Scientist: What surface does this nanobody cover on its target, an ABM domain-containing protein from the Bacteroidota/Chlorobiota group?

The target sequence is MGKVVFSIRYEVLEDKLEDYFDVIRELKNIIDAEELEDYKVYKVHGKKNQFAELYTFASQEAYDNFDDDPDERVDILMSKLSDLLKPGTSEYLTLKEI

The starting nanobody is QVQLVESGGGSVQAGGSLRLSCAASGSISSLMVMAWFRQAPGKGREGVAVIILGGPYGDAVKGRFTISQDNAKNTLYLQMNSLKPEDTAMYYCAAGNFIEMLLFGNPNIKPDYWGQGTQVTVSS

Modelled complex:
Amino acid sequence: MGKVVFSIRYEVLEDKLEDYFDVIRELKNIIDAEELEDYKVYKVHGKKNQFAELYTFASQEAYDNFDDDPDERVDILMSKLSDLLKPGTSEYLTLKEI
Amino acid sequence: QVQLVESGGGSVQAGGSLRLSCAASGSISSLMVMAWFRQAPGKGREGVAVIILGGPYGDAVKGRFTISQDNAKNTLYLQMNSLKPEDTAMYYCAAGNFIEMLLFGNPNIKPDYWGQGTQVTVSS
């Protein structure tokens, strides 16, 4: 069975970009879960202030069984992240490797 | 301890609108994320919308439903427009941590708290 990728794409408020990069740097250092193979964040090419987070699971089973009890620091950082986004701009896709 | 109580369900003709409310009480953490799920007869629960990172929505309801929350984060709302018979389901309010609730499309998700649900029935 192939990998599963959960992606969420959004626009960051222009005056909050530096704060956004600081939050993402910290998230990259501490996000860790048994079922989660990889966490990456990308700038959307050709779109101003738009970024995407990609969560990679090694299999459908890993995705379906994801039951993370995350570090409170992660929850704090995610709450901060939500305040940096332009409202109504979030889109998500769940992708399955063929 | 958090208690979630849904209201606003009912019967409506296709094309109609309903507004659901979820009242949260108890020890609600500012880090807790709220969301709407639904379960149609004979199906598993599926995520409808989550109030996080700008409010992502499930594909089946995108553009028709709007999630919102009051400033005190005690009441979650779901405005449902252009209702279709396939929207018929028990609608549940849920609360949990950010990463779990972000993956609200996962049928095996286990939020920390669930409400008892409110029925929405859409007739042709």

Colleague: It covers aromatic and aliphatic side chains from the target's strands, helices and loops, along with several acidic residues. Nothing here is measured: the structures and all effects on binding are model predictions.

Scientist: So if I introduce I52V+I99L, does binding go down?

Colleague: No, predicted binding rises sharply, making this candidate the current lead. In CDR3, Leu99 keeps isoleucine's contacts with target Phe66 and Val74 and adds Tyr55 and Asp68. In CDR2, Ile52 only grazes target Ser82, whereas Val52 makes a backbone hydrogen bond to target Tyr92. Binder Phe104 and Asn108 lose some packing. Either substitution could supply the gain, and both carry forward.

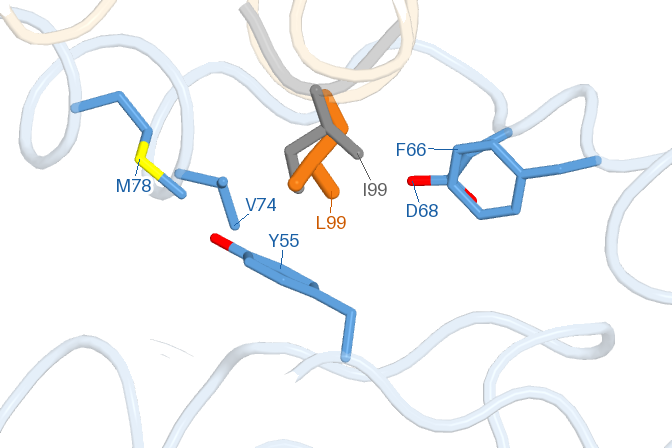
I99L near target Tyr55, Phe66, Asp68 and Val74, with the old side chain gray, the new orange and target residues blue. Only one of the repeated predictions is pictured each time, with dashes for its possible hydrogen bonds; the text counts only contacts that most of the models share.

Scientist: Does V52M+N108Q improve, impair or maintain binding?

Colleague: It likely impairs it greatly. Gln108 in CDR3 meets target Asp64 more fully than asparagine does, and contacts appear elsewhere, but Met52 loses the bond to target Tyr92. That loss may outweigh the additions, though the pair cannot be separated.

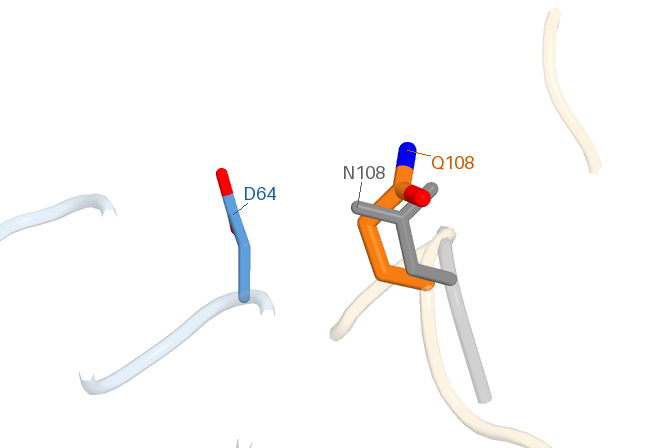
N108Q beside target Asp64.

Scientist: If F98E were made, would binding suffer?

Colleague: Yes, severely, the model predicts. Phe98 in CDR3 lies against target Asp75, Met78 and Ser79, with a backbone hydrogen bond to Asp75. The glutamate candidate cannot be placed reliably. Plausibly it loses nonpolar contact and is repelled by the acidic surroundings.

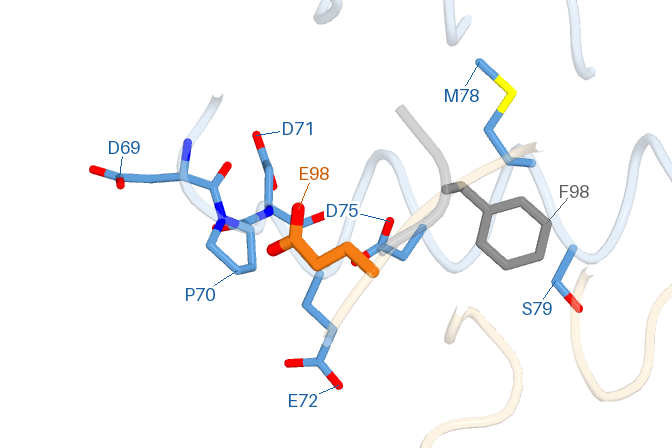
F98E laid onto the lead's pose, near target Asp75, Met78 and Ser79.

Scientist: What does L103I do to the strength of the complex?

Colleague: It is predicted to weaken it greatly. Leu103 in CDR3 nestles among target Phe6, Phe57 and Phe66, while isoleucine leaves the binding arrangement uncertain. Both are hydrophobic, but isoleucine branches nearer the backbone, so shape probably matters.

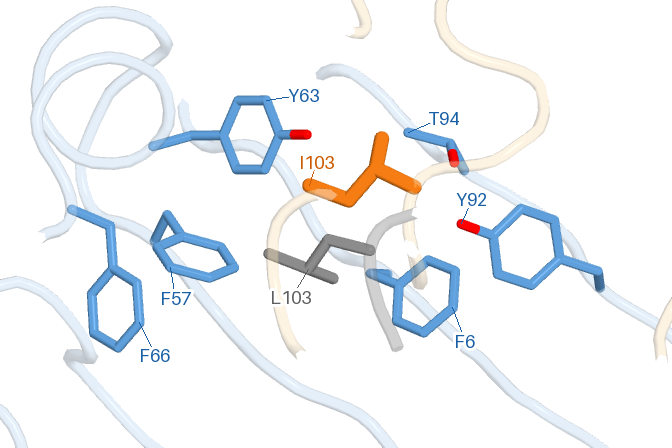
L103I among target Phe6, Phe57 and Phe66.

Scientist: If I introduce L103F+N106I, does binding go down?

Colleague: Yes, predicted binding drops steeply, with no dependable structure. Phenylalanine may crowd leucine's aromatic pocket, and isoleucine cannot reproduce the side-chain hydrogen bond from CDR3's Asn106 to the backbone of target Tyr63. Either could be responsible.

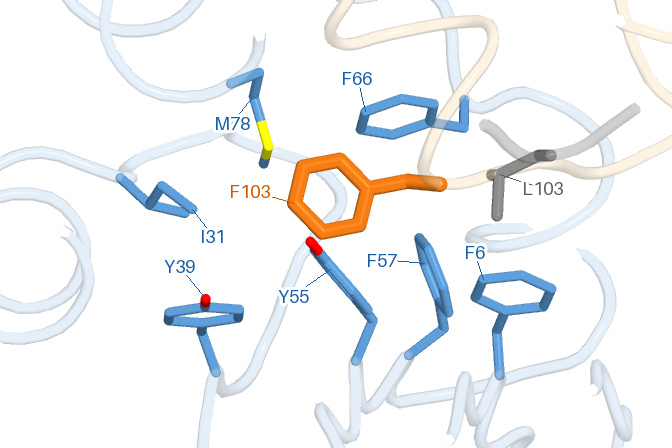
L103F laid onto the lead's pose, near target Phe6, Phe57 and Phe66.

Scientist: What is your estimate for N106Y?

Colleague: It likely impairs binding greatly. Binder Asn106 both rests against target Tyr63 and bonds to its backbone, while the tyrosine candidate has no trustworthy placement. A large ring probably cannot mimic that short amide.

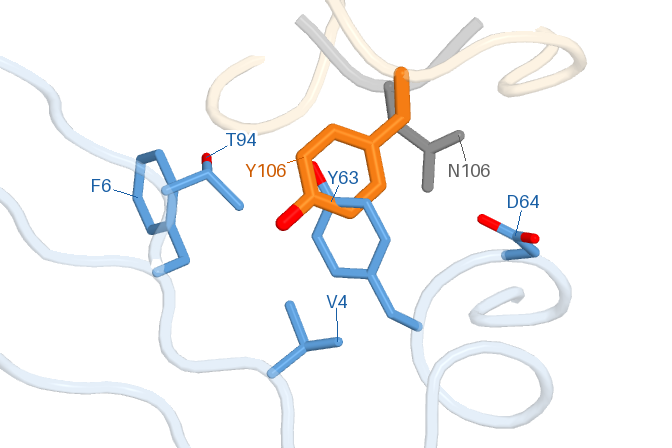
N106Y laid onto the lead's pose, near target Tyr63 and Asp64.

Scientist: Would binding suffer with F98L+L102G?

Colleague: Yes, it is expected to suffer badly. In the lead, Phe98 covers target Met78 and Ser79, and Leu102, also in CDR3, meets target Phe6 and Tyr55. The new contacts are uncertain. Both substitutions remove nonpolar surface, so neither alone takes the blame.

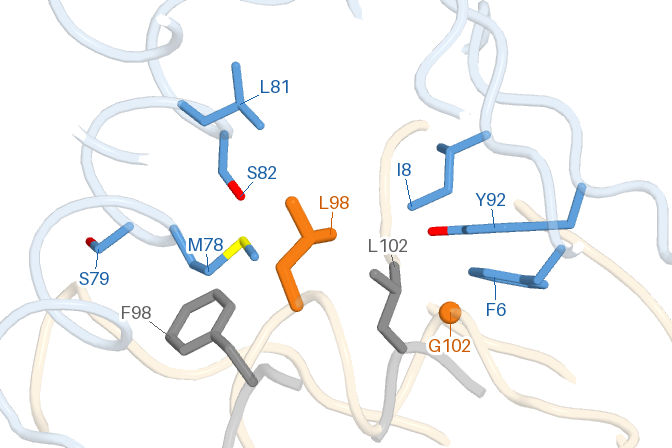
F98L+L102G near target Phe6, Met78 and Ser79.

Scientist: What does G54D do to the complex?

Colleague: It weakens it in the model. Gly54 in CDR2 just brushes target Leu85, Gly88 and Ser90. Aspartate touches target Pro87 and hydrogen-bonds to the backbones of Gly88 and Thr89. These added contacts do not explain the decline.

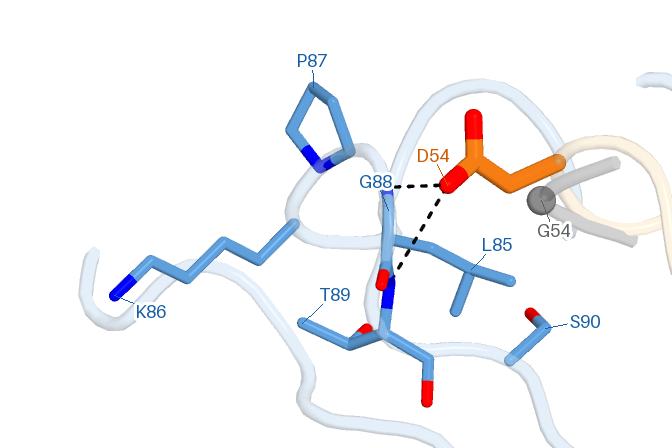
G54D beside target Pro87, Gly88 and Thr89.

Scientist: If I introduce N97Y, does binding fall?

Colleague: Yes, predicted binding falls sharply. Asn97 in CDR3 only skims target Asp68, Pro70 and Asp75, yet tyrosine leaves no reliable pose. Perhaps there is too little room for a ring.

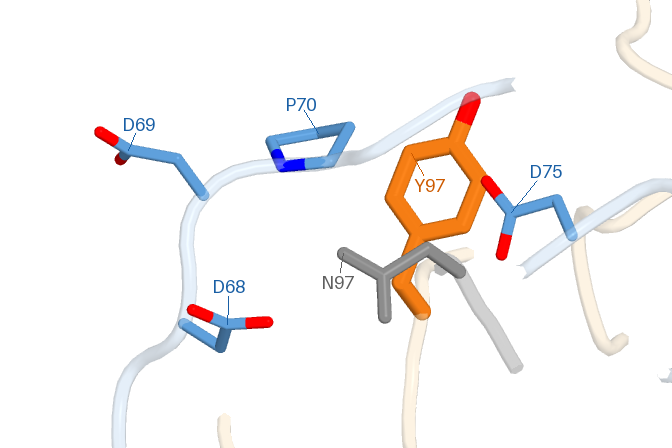
N97Y laid onto the lead's pose, near target Asp68, Pro70 and Asp75.

Scientist: Does L102R improve, impair or maintain binding?

Colleague: It likely impairs it severely. Leucine sits against target Phe6 and Tyr55, and the arginine candidate's position is unresolved. Burying a long, charged side chain there is probably costly.

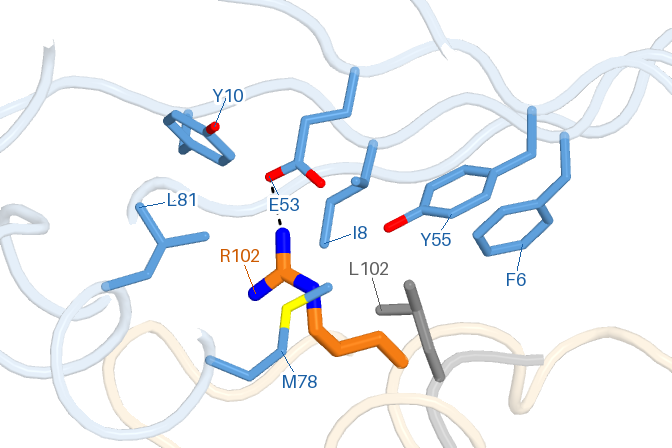
L102R near target Phe6, Glu53 and Tyr55.

Scientist: If P56L were made, would binding suffer?

Colleague: No, predicted binding improves, and this becomes the current lead. Pro56 in CDR2 contacts target Tyr92, while leucine also reaches Ser90 and Glu91, plausibly covering that stretch better. Binder Asn97 gains a hydrogen bond to target Asp68, and binder Phe104 regains contact with target Tyr92.

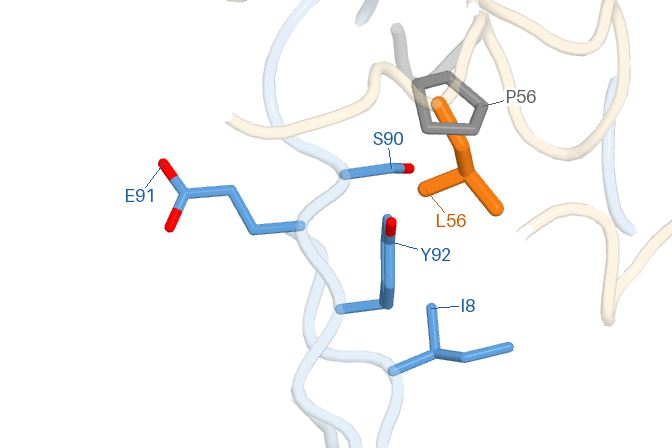
P56L beside target Ser90, Glu91 and Tyr92.

Scientist: What does N106I alone do to the complex?

Colleague: It greatly weakens the modelled complex. Isoleucine touches target Tyr63, Asp64 and Phe66 but loses asparagine's bond to the Tyr63 backbone. Together with N106Y, this suggests that extra bulk cannot replace that hydrogen bond.

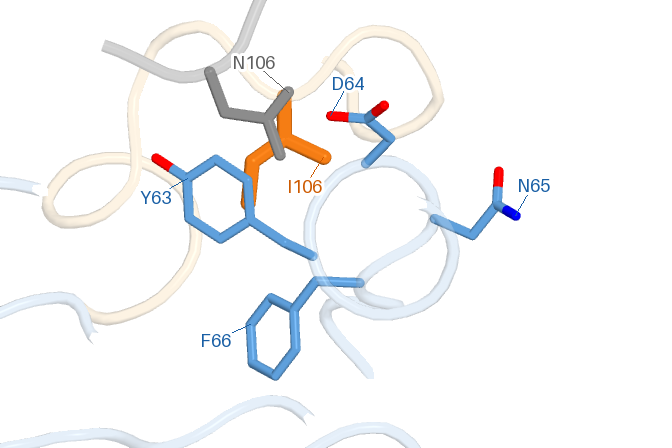
N106I beside target Tyr63, Asp64 and Phe66.

Scientist: If I introduce F98K, does binding go down?

Colleague: Yes, it is predicted to drop. Lysine keeps phenylalanine's backbone bond and its contacts with target Asp75, Met78 and Ser79, though binder Leu99 loses target Val74. A flexible chain may cover this helix less well than a ring, with positive charge better tolerated than glutamate's negative one.

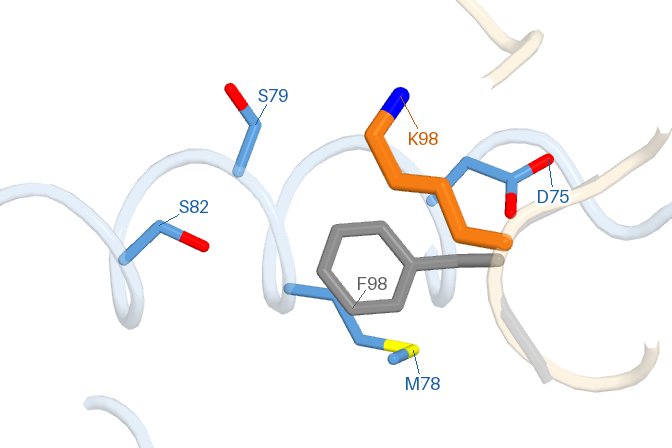
F98K against target Asp75, Met78 and Ser79.

Scientist: What is your estimate for L56M+L103S?

Colleague: It likely impairs binding greatly. Met56 keeps target Ser90 and Tyr92 but loses Glu91. Ser103 retains only target Tyr63, giving up Phe6, Phe57 and Phe66. Emptying that pocket is a plausible cause, though neither substitution is isolated.

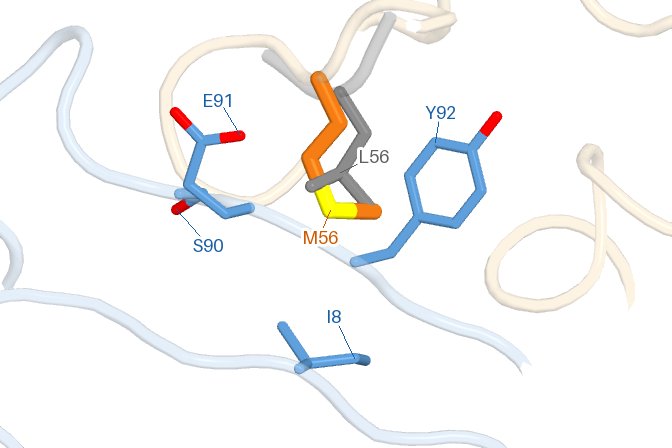
L56M near target Ser90, Glu91 and Tyr92.

Scientist: Would binding suffer with L31N?

Colleague: Yes, the prediction is weaker binding. Leu31 in CDR1 leans on target Asp75 and Ile76, whereas asparagine meets Glu72 and Asp75. Losing the nonpolar contact with Ile76 may be the cost, and binder Asn97 also loses its bond to target Asp68.

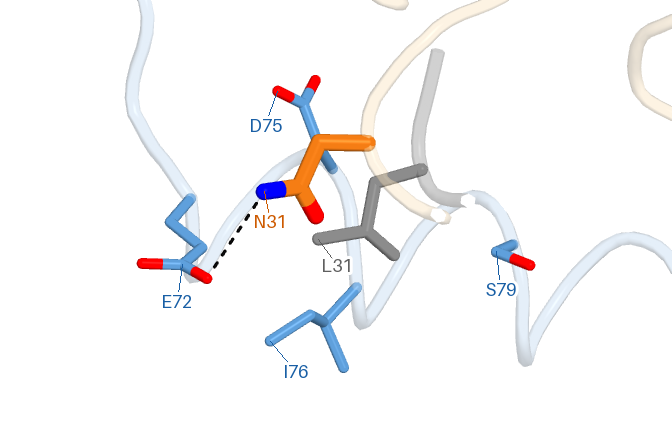
L31N near target Glu72, Asp75 and Ile76.

Scientist: What does F98Y do to the strength of the complex?

Colleague: Nothing notable is predicted, so the lead keeps phenylalanine. Tyrosine preserves the backbone bond and the contacts with target Asp75, Met78 and Ser79, consistent with the ring being what matters.

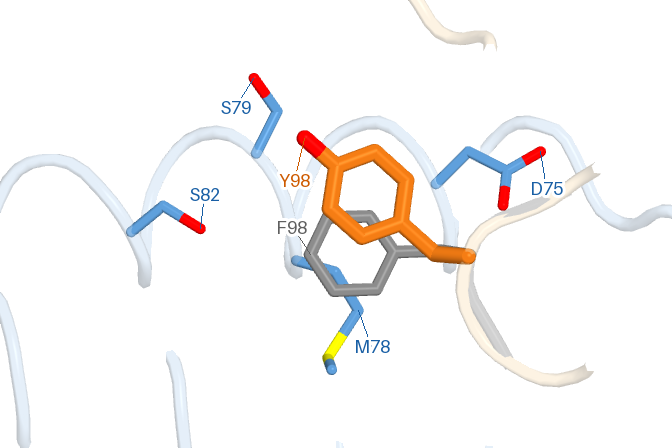
F98Y against target Asp75, Met78 and Ser79.

Scientist: If I introduce G55P, does binding go down?

Colleague: No, predicted binding goes up, and this becomes the current lead. Gly55 in CDR2 grazes target Ser90, while proline has no consistent target contact. However, binder Leu53 gains target Met78, and binder Tyr57 makes a backbone hydrogen bond to target Tyr92, although binder Leu56 loses target Glu91. Proline may help by restraining the loop.

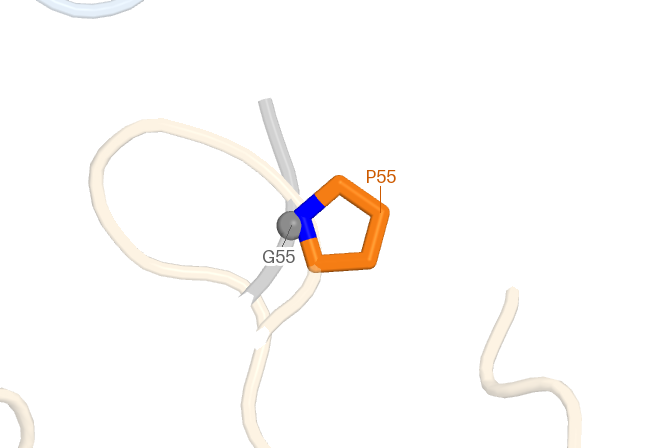
G55P, with no target residue close enough to be drawn.

Scientist: Which candidate ranks best overall?

Colleague: The one carrying I52V+G55P+P56L+I99L. It is predicted to bind far better than the start, with a confidently modelled interface.

Its sequence is QVQLVESGGGSVQAGGSLRLSCAASGSISSLMVMAWFRQAPGKGREGVAVIVLGPLYGDAVKGRFTISQDNAKNTLYLQMNSLKPEDTAMYYCAAGNFLEMLLFGNPNIKPDYWGQGTQVTVSS

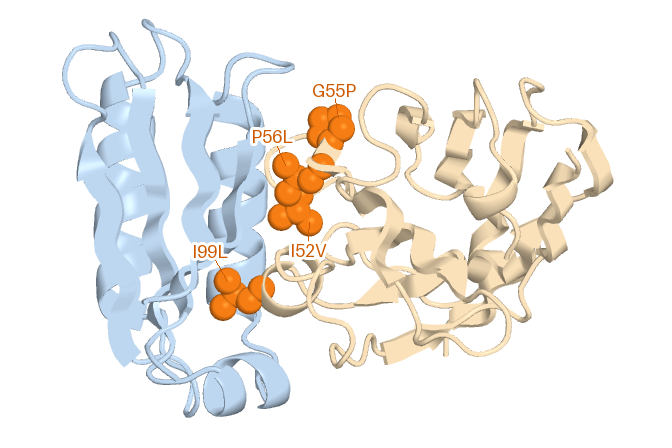
The final complex, with the target pale blue, the binder pale orange and side chains that differ from the start as orange spheres.

Scientist: So what does this target want from a binder?

Colleague: The predictions favor closely fitted nonpolar side chains supported by hydrogen bonds involving the backbone. In CDR3, that means phenylalanine or tyrosine at 98 against the helix, leucines at 102 and 103 against the target's aromatics, and Asn106 bonding to target Tyr63. Val52 and Leu99 are favored as a pair. In CDR1, Leu31 covers target Ile76. In CDR2, Gly54, Pro55 and Leu56 are preferred, while Leu53 makes broad contact but is never varied.

They disfavor charge at 98 or 102, aspartate at 54, asparagine at 31, tyrosine at 97, reshaping Leu103, and trading Asn106 for a bulkier side chain, even one that touches more of the target.